User: The target is gene 1.2 protein from Enterobacteria phage T3: MMMGRIYSGNLNDYKDAVARLQEDHDVTVKMESFSYENPAKMCRSCGEVLSVFTRSGHLVASRTFEHSDSDVQINAQTAWLRKVHSELKHWK
The starting binder is a 116-residue nanobody: QLQLVESGGGLVQAGGSMRLSCAASGTGYLVEMGWHRQAPGKQRELVAKIILEKPYYDDSVKGRFTISRDNTKNTVYLQMNSLKVEDTAVYYCAASRLFESDKIYWGQGTQVTVSS

Co-folded model of the target and the binder:
């Protein structure tokens, strides 16, 4: 089994943001990781595409997060998920 | 910019049915779409809205009207059954984007006339 990417930052906050968003608004959060050689930065680059879908599969929001292999942080993803949660909250 | 185009209005006999459509064009994710109506001499009032996939109805149309959303076409529909003369109005499509939730985009309106 391939191990997932290890992130610096507060992983518990990330997990909480995912759970609250999914439970409060009946949506699914998906994260797809990627990496590639980045000649402009003379290093490997990596990142994630976070997507939020309704139960029926309608895309509600999506954002790409890009970082180097040596600076893989999760806090920006957490902040974005909390913003999506906040924007959706006024509907409940 | 988001533009909304309504279609499907017209003349129908009381007791009949009619389906309105509203297609959204533009970028961004729509969190709310819905329908309002304005009868002559009256204020514009909510008829139905759908937030993500959950519908909400004004009491005057519950059981007769159904709102639905086509995720692939960014289009909202209003199926109107058991129409009454009192349903005669201009029907306006409304929508909001996720990150502009305090801004409502409106269509130009489509006339629905129910004759007895």
């Amino acid at each position: 089994m391939m191990m997932g990417r290890i992130y610096s930052g507060n992983l518990n906050d990330y997990k909480d943001a995912v759970a609250r968003l999914q439970e409060d608004h009946d949506v699914t959060v998906k994260m797809e990781s990627f990496s590639y050689e980045n000649p402009a930065k003379m290093c490997r680059s990596c990142g994630e595409v976070l997507s939020v879908f309704t139960r029926s599969g309608h895309l509600v929001a999506s954002r790409t997060f890009e970082h180097s292999d040596s600076d893989v942080q999760i806090n920006a993803q957490t902040a974005w998920l909390r913003k999506v949660h906040s924007e959706l909250k006024h509907w409940k | 910019q988001l533009q909304l185009v309504e279609s499907g209005g017209g003349l129908v006999q009381a007791g009949g049915s009619m389906r309105l459509s509203c297609a959204a064009s533009g970028t961004g994710y729509l969190v709310e779409m819905g329908w309002h109506r304005q009868a002559p001499g009256k204020q514009r009032e909510l008829v139905a809205k759908i937030i993500l996939e959950k519908p909400y109805y004004d009491d005057s149309v519950k059981g007769r009207f159904t709102i639905s959303r086509d995720n692939t076409k960014n289009t909202v529909y209003l199926q109107m059954n058991s129409l009454k003369v009192e349903d005669t109005a201009v029907y306006y499509c409304a929508a909001s984007r996720l990150f502009e939730s305090d801004k409502i985009y409106w269509g130009q309106g489509t006339q629905v006339t129910v004759s007895s």
Which site are we considering?

Expert: It comprises the target's helical residues His25, Trp80, Lys83, Val84, Glu87, Leu88, His90 and Trp91, strand residues Val60 and Ala61, and loop residues Val27, Thr54, Arg55, Ser56, His58, Leu59 and Lys92. Every structure and binding outcome here comes from computational prediction rather than measurement. The starting nanobody, our initial incumbent, cannot be placed reliably on the target. Numbering runs sequentially along each chain, without an antibody scheme.

User: What does Tyr29Phe in the binder's CDR1 do?

Expert: Predicted affinity stays equally poor. The ring loses its hydroxyl, but neither version docks convincingly enough to compare contacts.

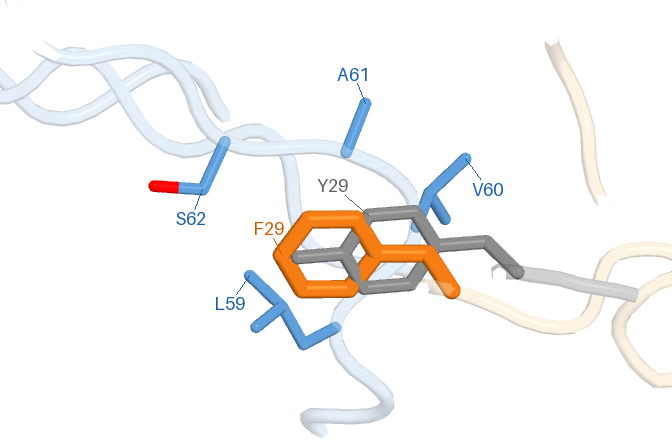
Tyr29Phe near target Leu59, Val60, Ala61 and Ser62, with the old side chain gray, the new one orange and target residues blue. Only one of the repeated predictions is pictured each time, with dashes for its possible hydrogen bonds; the text counts only contacts that most of the models share.

User: And Val31Met/Leu52Asn?

Expert: The pair is computed to be neutral. A longer side chain in CDR1 and a polar amide in CDR2 leave the binding mode unresolved.

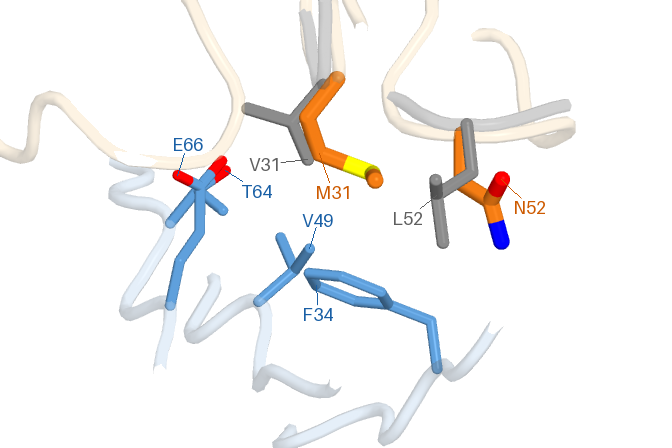
Val31Met/Leu52Asn, with the old binder laid onto the new pose, near target Phe34, Val49, Thr64 and Glu66.

User: What about Ser101Thr in CDR3?

Expert: There is no predicted change. Threonine keeps the hydroxyl and adds a methyl group, and the nanobody still lacks a dependable placement.

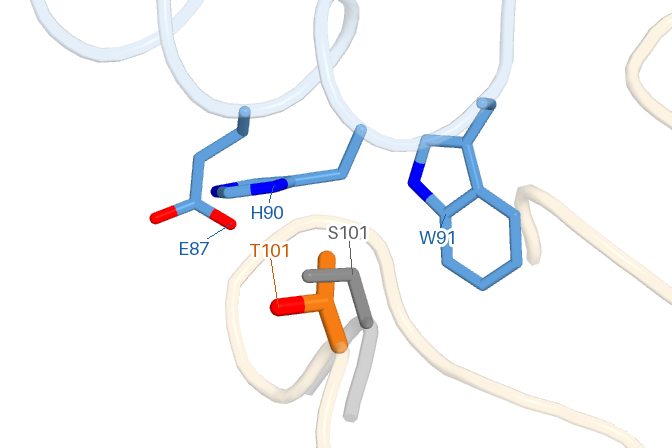
Ser101Thr with target Glu87, His90 and Trp91.

User: And Asp102Gly next door?

Expert: Predicted binding is as poor as before. Removing a negative charge and allowing CDR3 more flexibility yields no trustworthy interface.

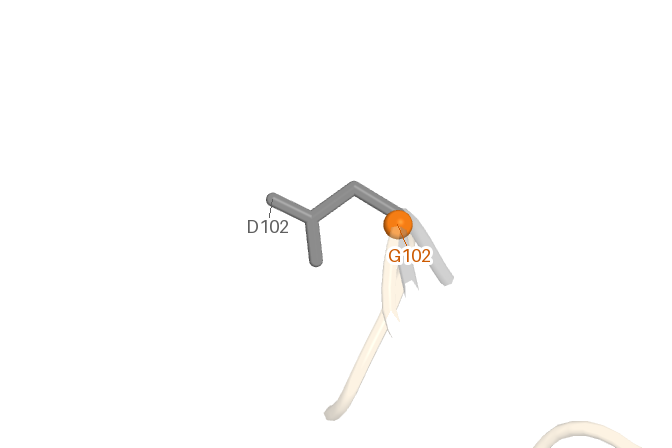
Asp102Gly, with no target residue close enough to draw.

User: How does Tyr29Phe/Ile51Val fare?

Expert: It brings neither a predicted gain nor a loss. Trimming a hydroxyl from CDR1 and a methyl group from CDR2 leaves the docking uncertain.

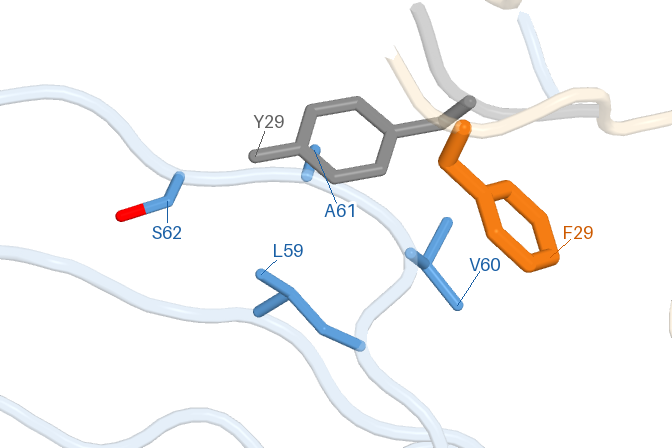
The Tyr29Phe mutation of this pair, with target Leu59, Val60, Ala61 and Ser62.

User: What happens with Val31Trp?

Expert: Predicted affinity stays about level. A bulky indole at this CDR1 position does not settle the complex, so the starting sequence remains the incumbent.

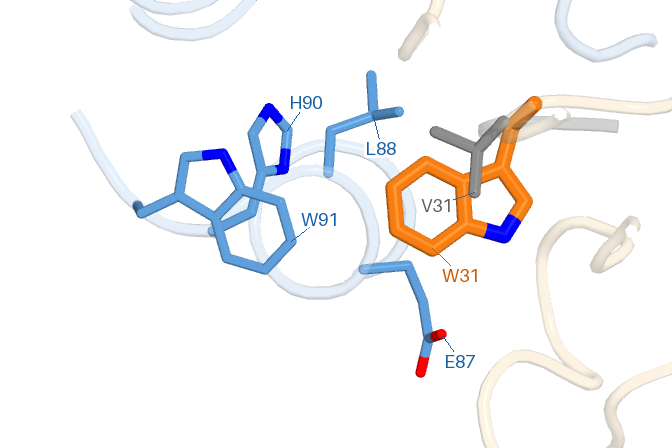
Val31Trp with target Glu87, Leu88, His90 and Trp91.

User: And Ile51Tyr?

Expert: Predicted affinity rises sharply, and this mutant becomes the incumbent. The nanobody now adopts a credible pose. Its Tyr51, in CDR2, hydrogen-bonds to target His25 and the backbone of Leu88, while resting against Leu88, Lys89 and His90. Tyrosine offers both a broad ring and a hydroxyl, a combination that plausibly suits this partly polar patch.

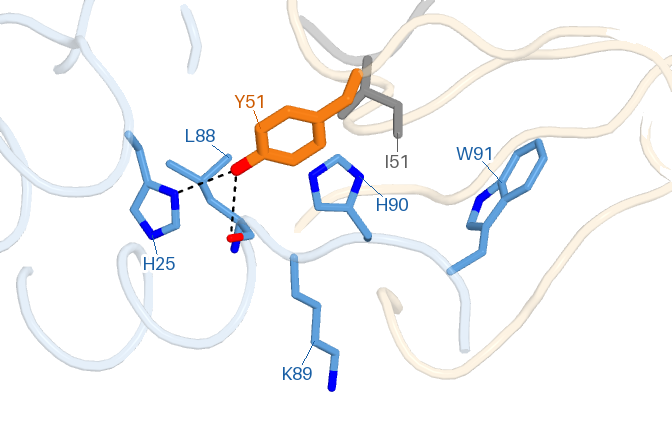
Ile51Tyr with target His25, Leu88, Lys89, His90 and Trp91.

User: What does Phe99Lys in CDR3 do?

Expert: It causes a large predicted loss. In the incumbent, Phe99 lies against target Lys83, Val84 and Glu87, and its backbone hydrogen-bonds to Glu87. With lysine, the pose is no longer reliable. A flexible, charged chain probably cannot replace the ring's coverage of this helix, even with a glutamate nearby. Phe99 stays.

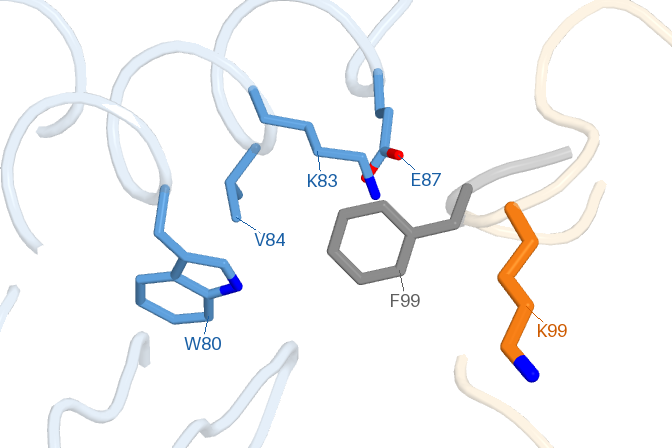
Phe99Lys with target Trp80, Lys83, Val84 and Glu87.

User: How about Tyr29Ser?

Expert: Predicted affinity falls, so Tyr29 is kept. It contacts target His58 and Val60, whereas the serine mutant cannot be placed with confidence. Serine retains a hydroxyl but presumably lacks the reach and surface to engage this patch.

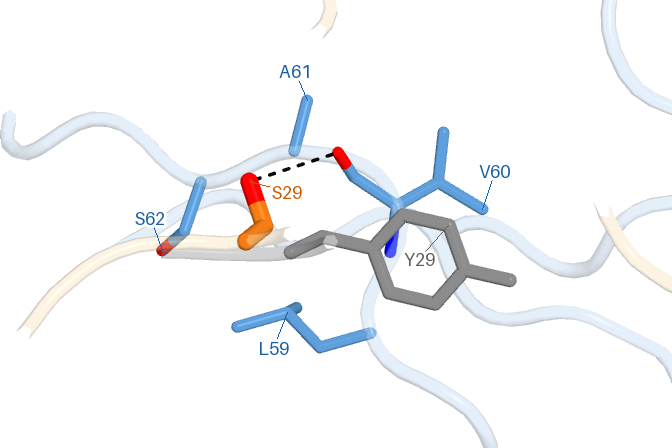
Tyr29Ser, with the old binder laid onto the new pose, near target Leu59, Val60, Ala61 and Ser62.

User: And Glu32Val/Tyr51Val?

Expert: The pair is computed to be favorable and gives a new incumbent. Glu32, in CDR1, hydrogen-bonds to target His90 and Trp91, while its replacement simply leans on Trp91. Val51 gives up the tyrosine's hydrogen bonds and sits against target Trp91 and Lys92.

The pose shifts too. Binder Tyr29 reaches target Thr54, and binder Val31 moves from Leu88 to Trp91. Binder Lys49 trades packing against Trp91 for a hydrogen bond to its backbone, and binder His36 loses touch with it. Nonpolar surroundings may suit that target indole better than a carboxylate does, but neither mutation can be credited alone.

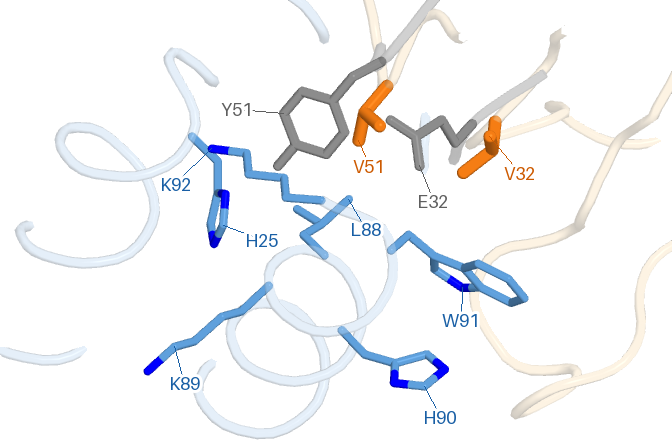
Glu32Val/Tyr51Val with target His25, Leu88, Lys89, His90, Trp91 and Lys92.

User: What about Val32Tyr?

Expert: This is a predicted gain, and Tyr32 joins Val51 in the incumbent. Both the old and new side chains touch target Trp91, but an aromatic ring may cover it better. Binder Val31 returns from Trp91 to Leu88, and the Phe99 backbone gains a hydrogen bond to target Glu87. The apparent costs are that binder Leu98 loses a backbone hydrogen bond to Trp91, and binder Asp102 approaches the similarly charged Glu87.

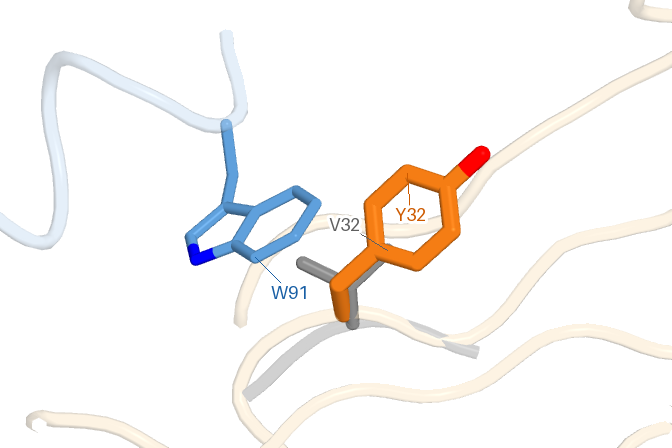
Val32Tyr with target Trp91.

User: And Val31Ile?

Expert: Predicted affinity falls slightly, so Val31 stays. Isoleucine keeps the contact with target Leu88 and also reaches Trp91. Binder Asp102 no longer sits close to target Glu87, but also stops packing against His90. These mixed changes do not clearly explain the small decline.

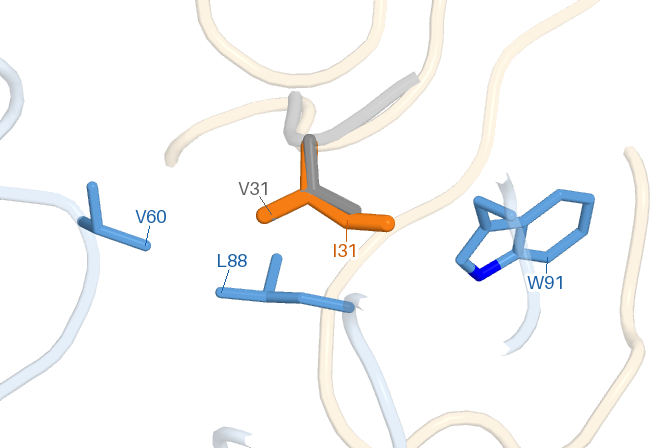
Val31Ile with target Val60, Leu88 and Trp91.

User: How does Tyr32Ala/Asp102Gly fare?

Expert: It is computed to be strongly unfavorable and is dropped. Ala32 still touches target Trp91, though with a much smaller side chain. Gly102 removes the like-charge pairing with target Glu87, but offers only a backbone hydrogen bond to His90, where aspartate both bonds and packs. Binder Lys49 and Val51 also lose their hold on target Lys92, while new contacts form with target His25, Asp26 and Glu87. A looser fit along His90 to Lys92 may be responsible, though the mutations' shares cannot be separated.

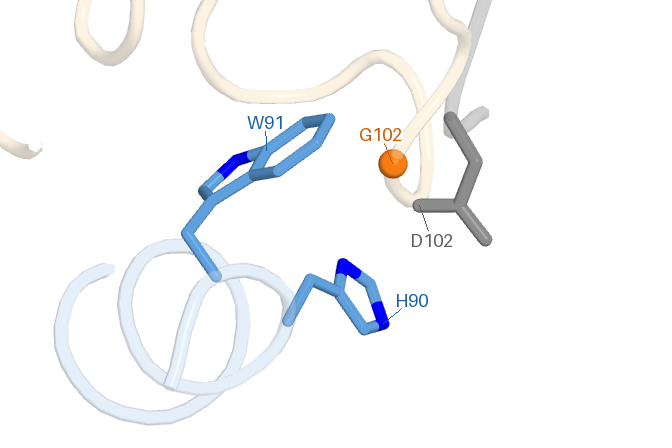
The Asp102Gly mutation of this pair, with target His90 and Trp91.

User: What happens with Val51Ala/Lys103Met?

Expert: Predicted affinity falls steeply, and the incumbent stands. Ala51 keeps target Trp91 but loses Lys92. In CDR3, Lys103 only grazes Trp91, and methionine makes no lasting contact. Binder Lys49 loses its hydrogen bonds to the Trp91 and Lys92 backbone, binder Val31 slides from Leu88 to Trp91, and binder Leu52 picks up target His25 and Val27. Weaker anchoring of the target's C-terminus is a plausible cause, but neither mutation is isolated.

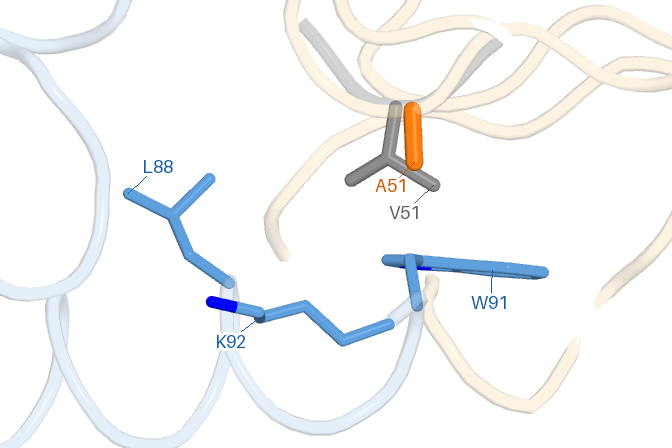
The Val51Ala mutation of this pair, with target Leu88, Trp91 and Lys92.

User: What does Tyr29Phe do in the present incumbent?

Expert: Here it gives a predicted loss and is not kept. Tyr29 spans target Thr54, Leu59 and Val60, while phenylalanine meets only Val60. Hydrogen bonds disappear between binder Glu53 and the target's Ser56 backbone, and between the binder's Phe99 backbone and target Glu87, although new contacts form at His90 and Trp91. The hydroxyl may help seat the ring. The same mutation is neutral in the starting sequence, perhaps because there is no settled interface to disturb.

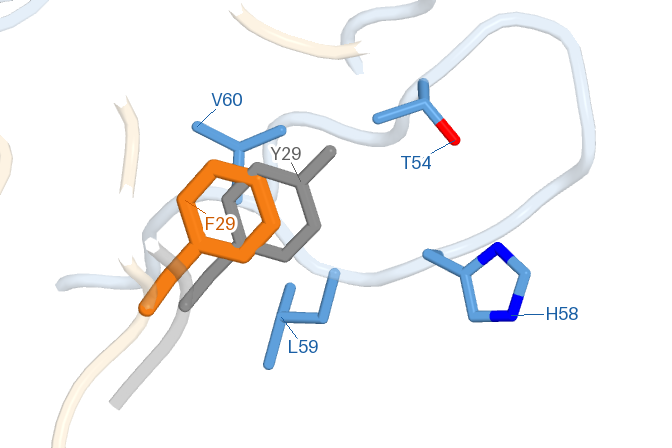
Tyr29Phe with target Thr54, His58, Leu59 and Val60.

User: And Tyr56Glu/Lys103Phe?

Expert: A large predicted loss follows, leaving the incumbent in place. Binder position 56, in CDR2, merely brushes target Lys92 as either residue, and Phe103 loses lysine's faint contact with Trp91. Elsewhere in CDR3, hydrogen bonds from the Phe99 backbone to target Glu87 and from Asp102 to His90 vanish, and Ser101 bonds to those partners instead. The direct contacts do not explain so large an effect, which may arise indirectly through the loop.

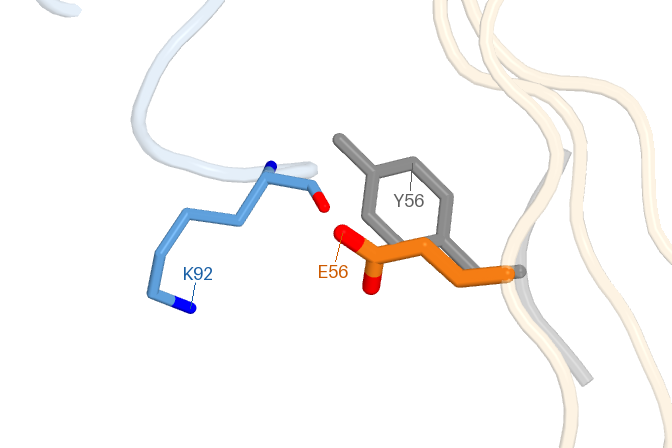
The Tyr56Glu mutation of this pair, with target Lys92.

User: What about Tyr32Pro?

Expert: It is computed to be unfavorable, so Tyr32 stays. Proline still meets target Trp91, but binder Val31 and Leu52 both leave Leu88. Binder Tyr29 exchanges target Thr54 for Ala61 and Ser62, and binder Leu30 reaches His58. Proline lacks the aromatic face and restricts the backbone, which may reshape CDR1.

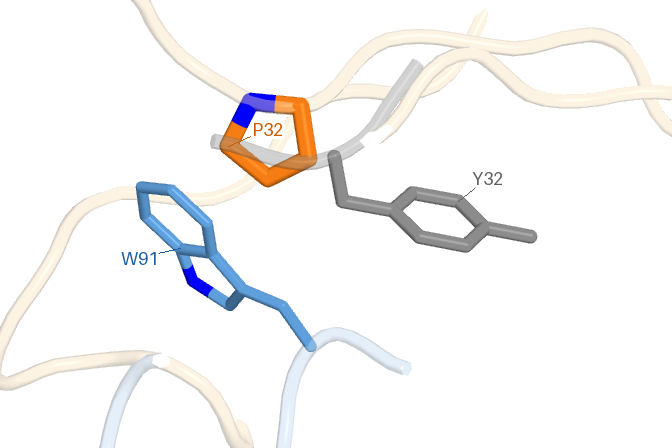
Tyr32Pro with target Trp91.

User: Which design is best overall?

Expert: The incumbent, which differs from the start by Glu32Tyr/Ile51Val, shows a large predicted gain overall, with moderate confidence in its modelled interface.
Its sequence is: QLQLVESGGGLVQAGGSMRLSCAASGTGYLVYMGWHRQAPGKQRELVAKIVLEKPYYDDSVKGRFTISRDNTKNTVYLQMNSLKVEDTAVYYCAASRLFESDKIYWGQGTQVTVSS

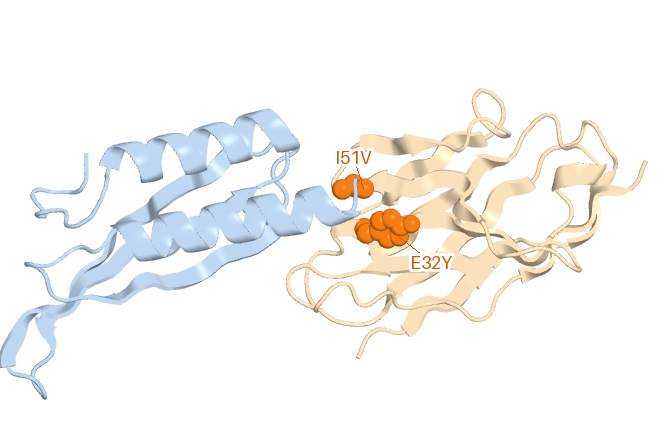
The final complex, with the target pale blue, the binder pale orange and the Glu32Tyr/Ile51Val side chains as orange spheres.

User: What does this target want from a binder?

Expert: The predictions favor nonpolar and aromatic packing around target Trp91, which binder Tyr32, Val51, Ser96 and Ile104 surround. Tyrosine does best among the residues tried at 32. Valine serves at 51 in that setting, though it brings no predicted gain alongside Phe29 and Glu32. Binder Phe99 supplies a ring against target Trp80, Lys83, Val84 and Glu87, while position 29 prefers tyrosine, hydroxyl included, against Thr54, Leu59 and Val60. The binder's aliphatic Val31, Leu52 and Leu98 cover target Leu88, with valine slightly preferred to isoleucine at 31.

Polar side chains complete the modelled interface: binder Lys49 bonds to the target's C-terminal backbone, Glu53 to target Thr54 and Ser56, and Asp102 to target His90, though none is tested alone in this pose.

The predictions disfavor lysine at binder position 99, serine or phenylalanine at 29, and proline at 32. They also weigh heavily against Tyr32Ala/Asp102Gly, Val51Ala/Lys103Met and Tyr56Glu/Lys103Phe, so even positions at the fringe of the interface should not be assumed free to change.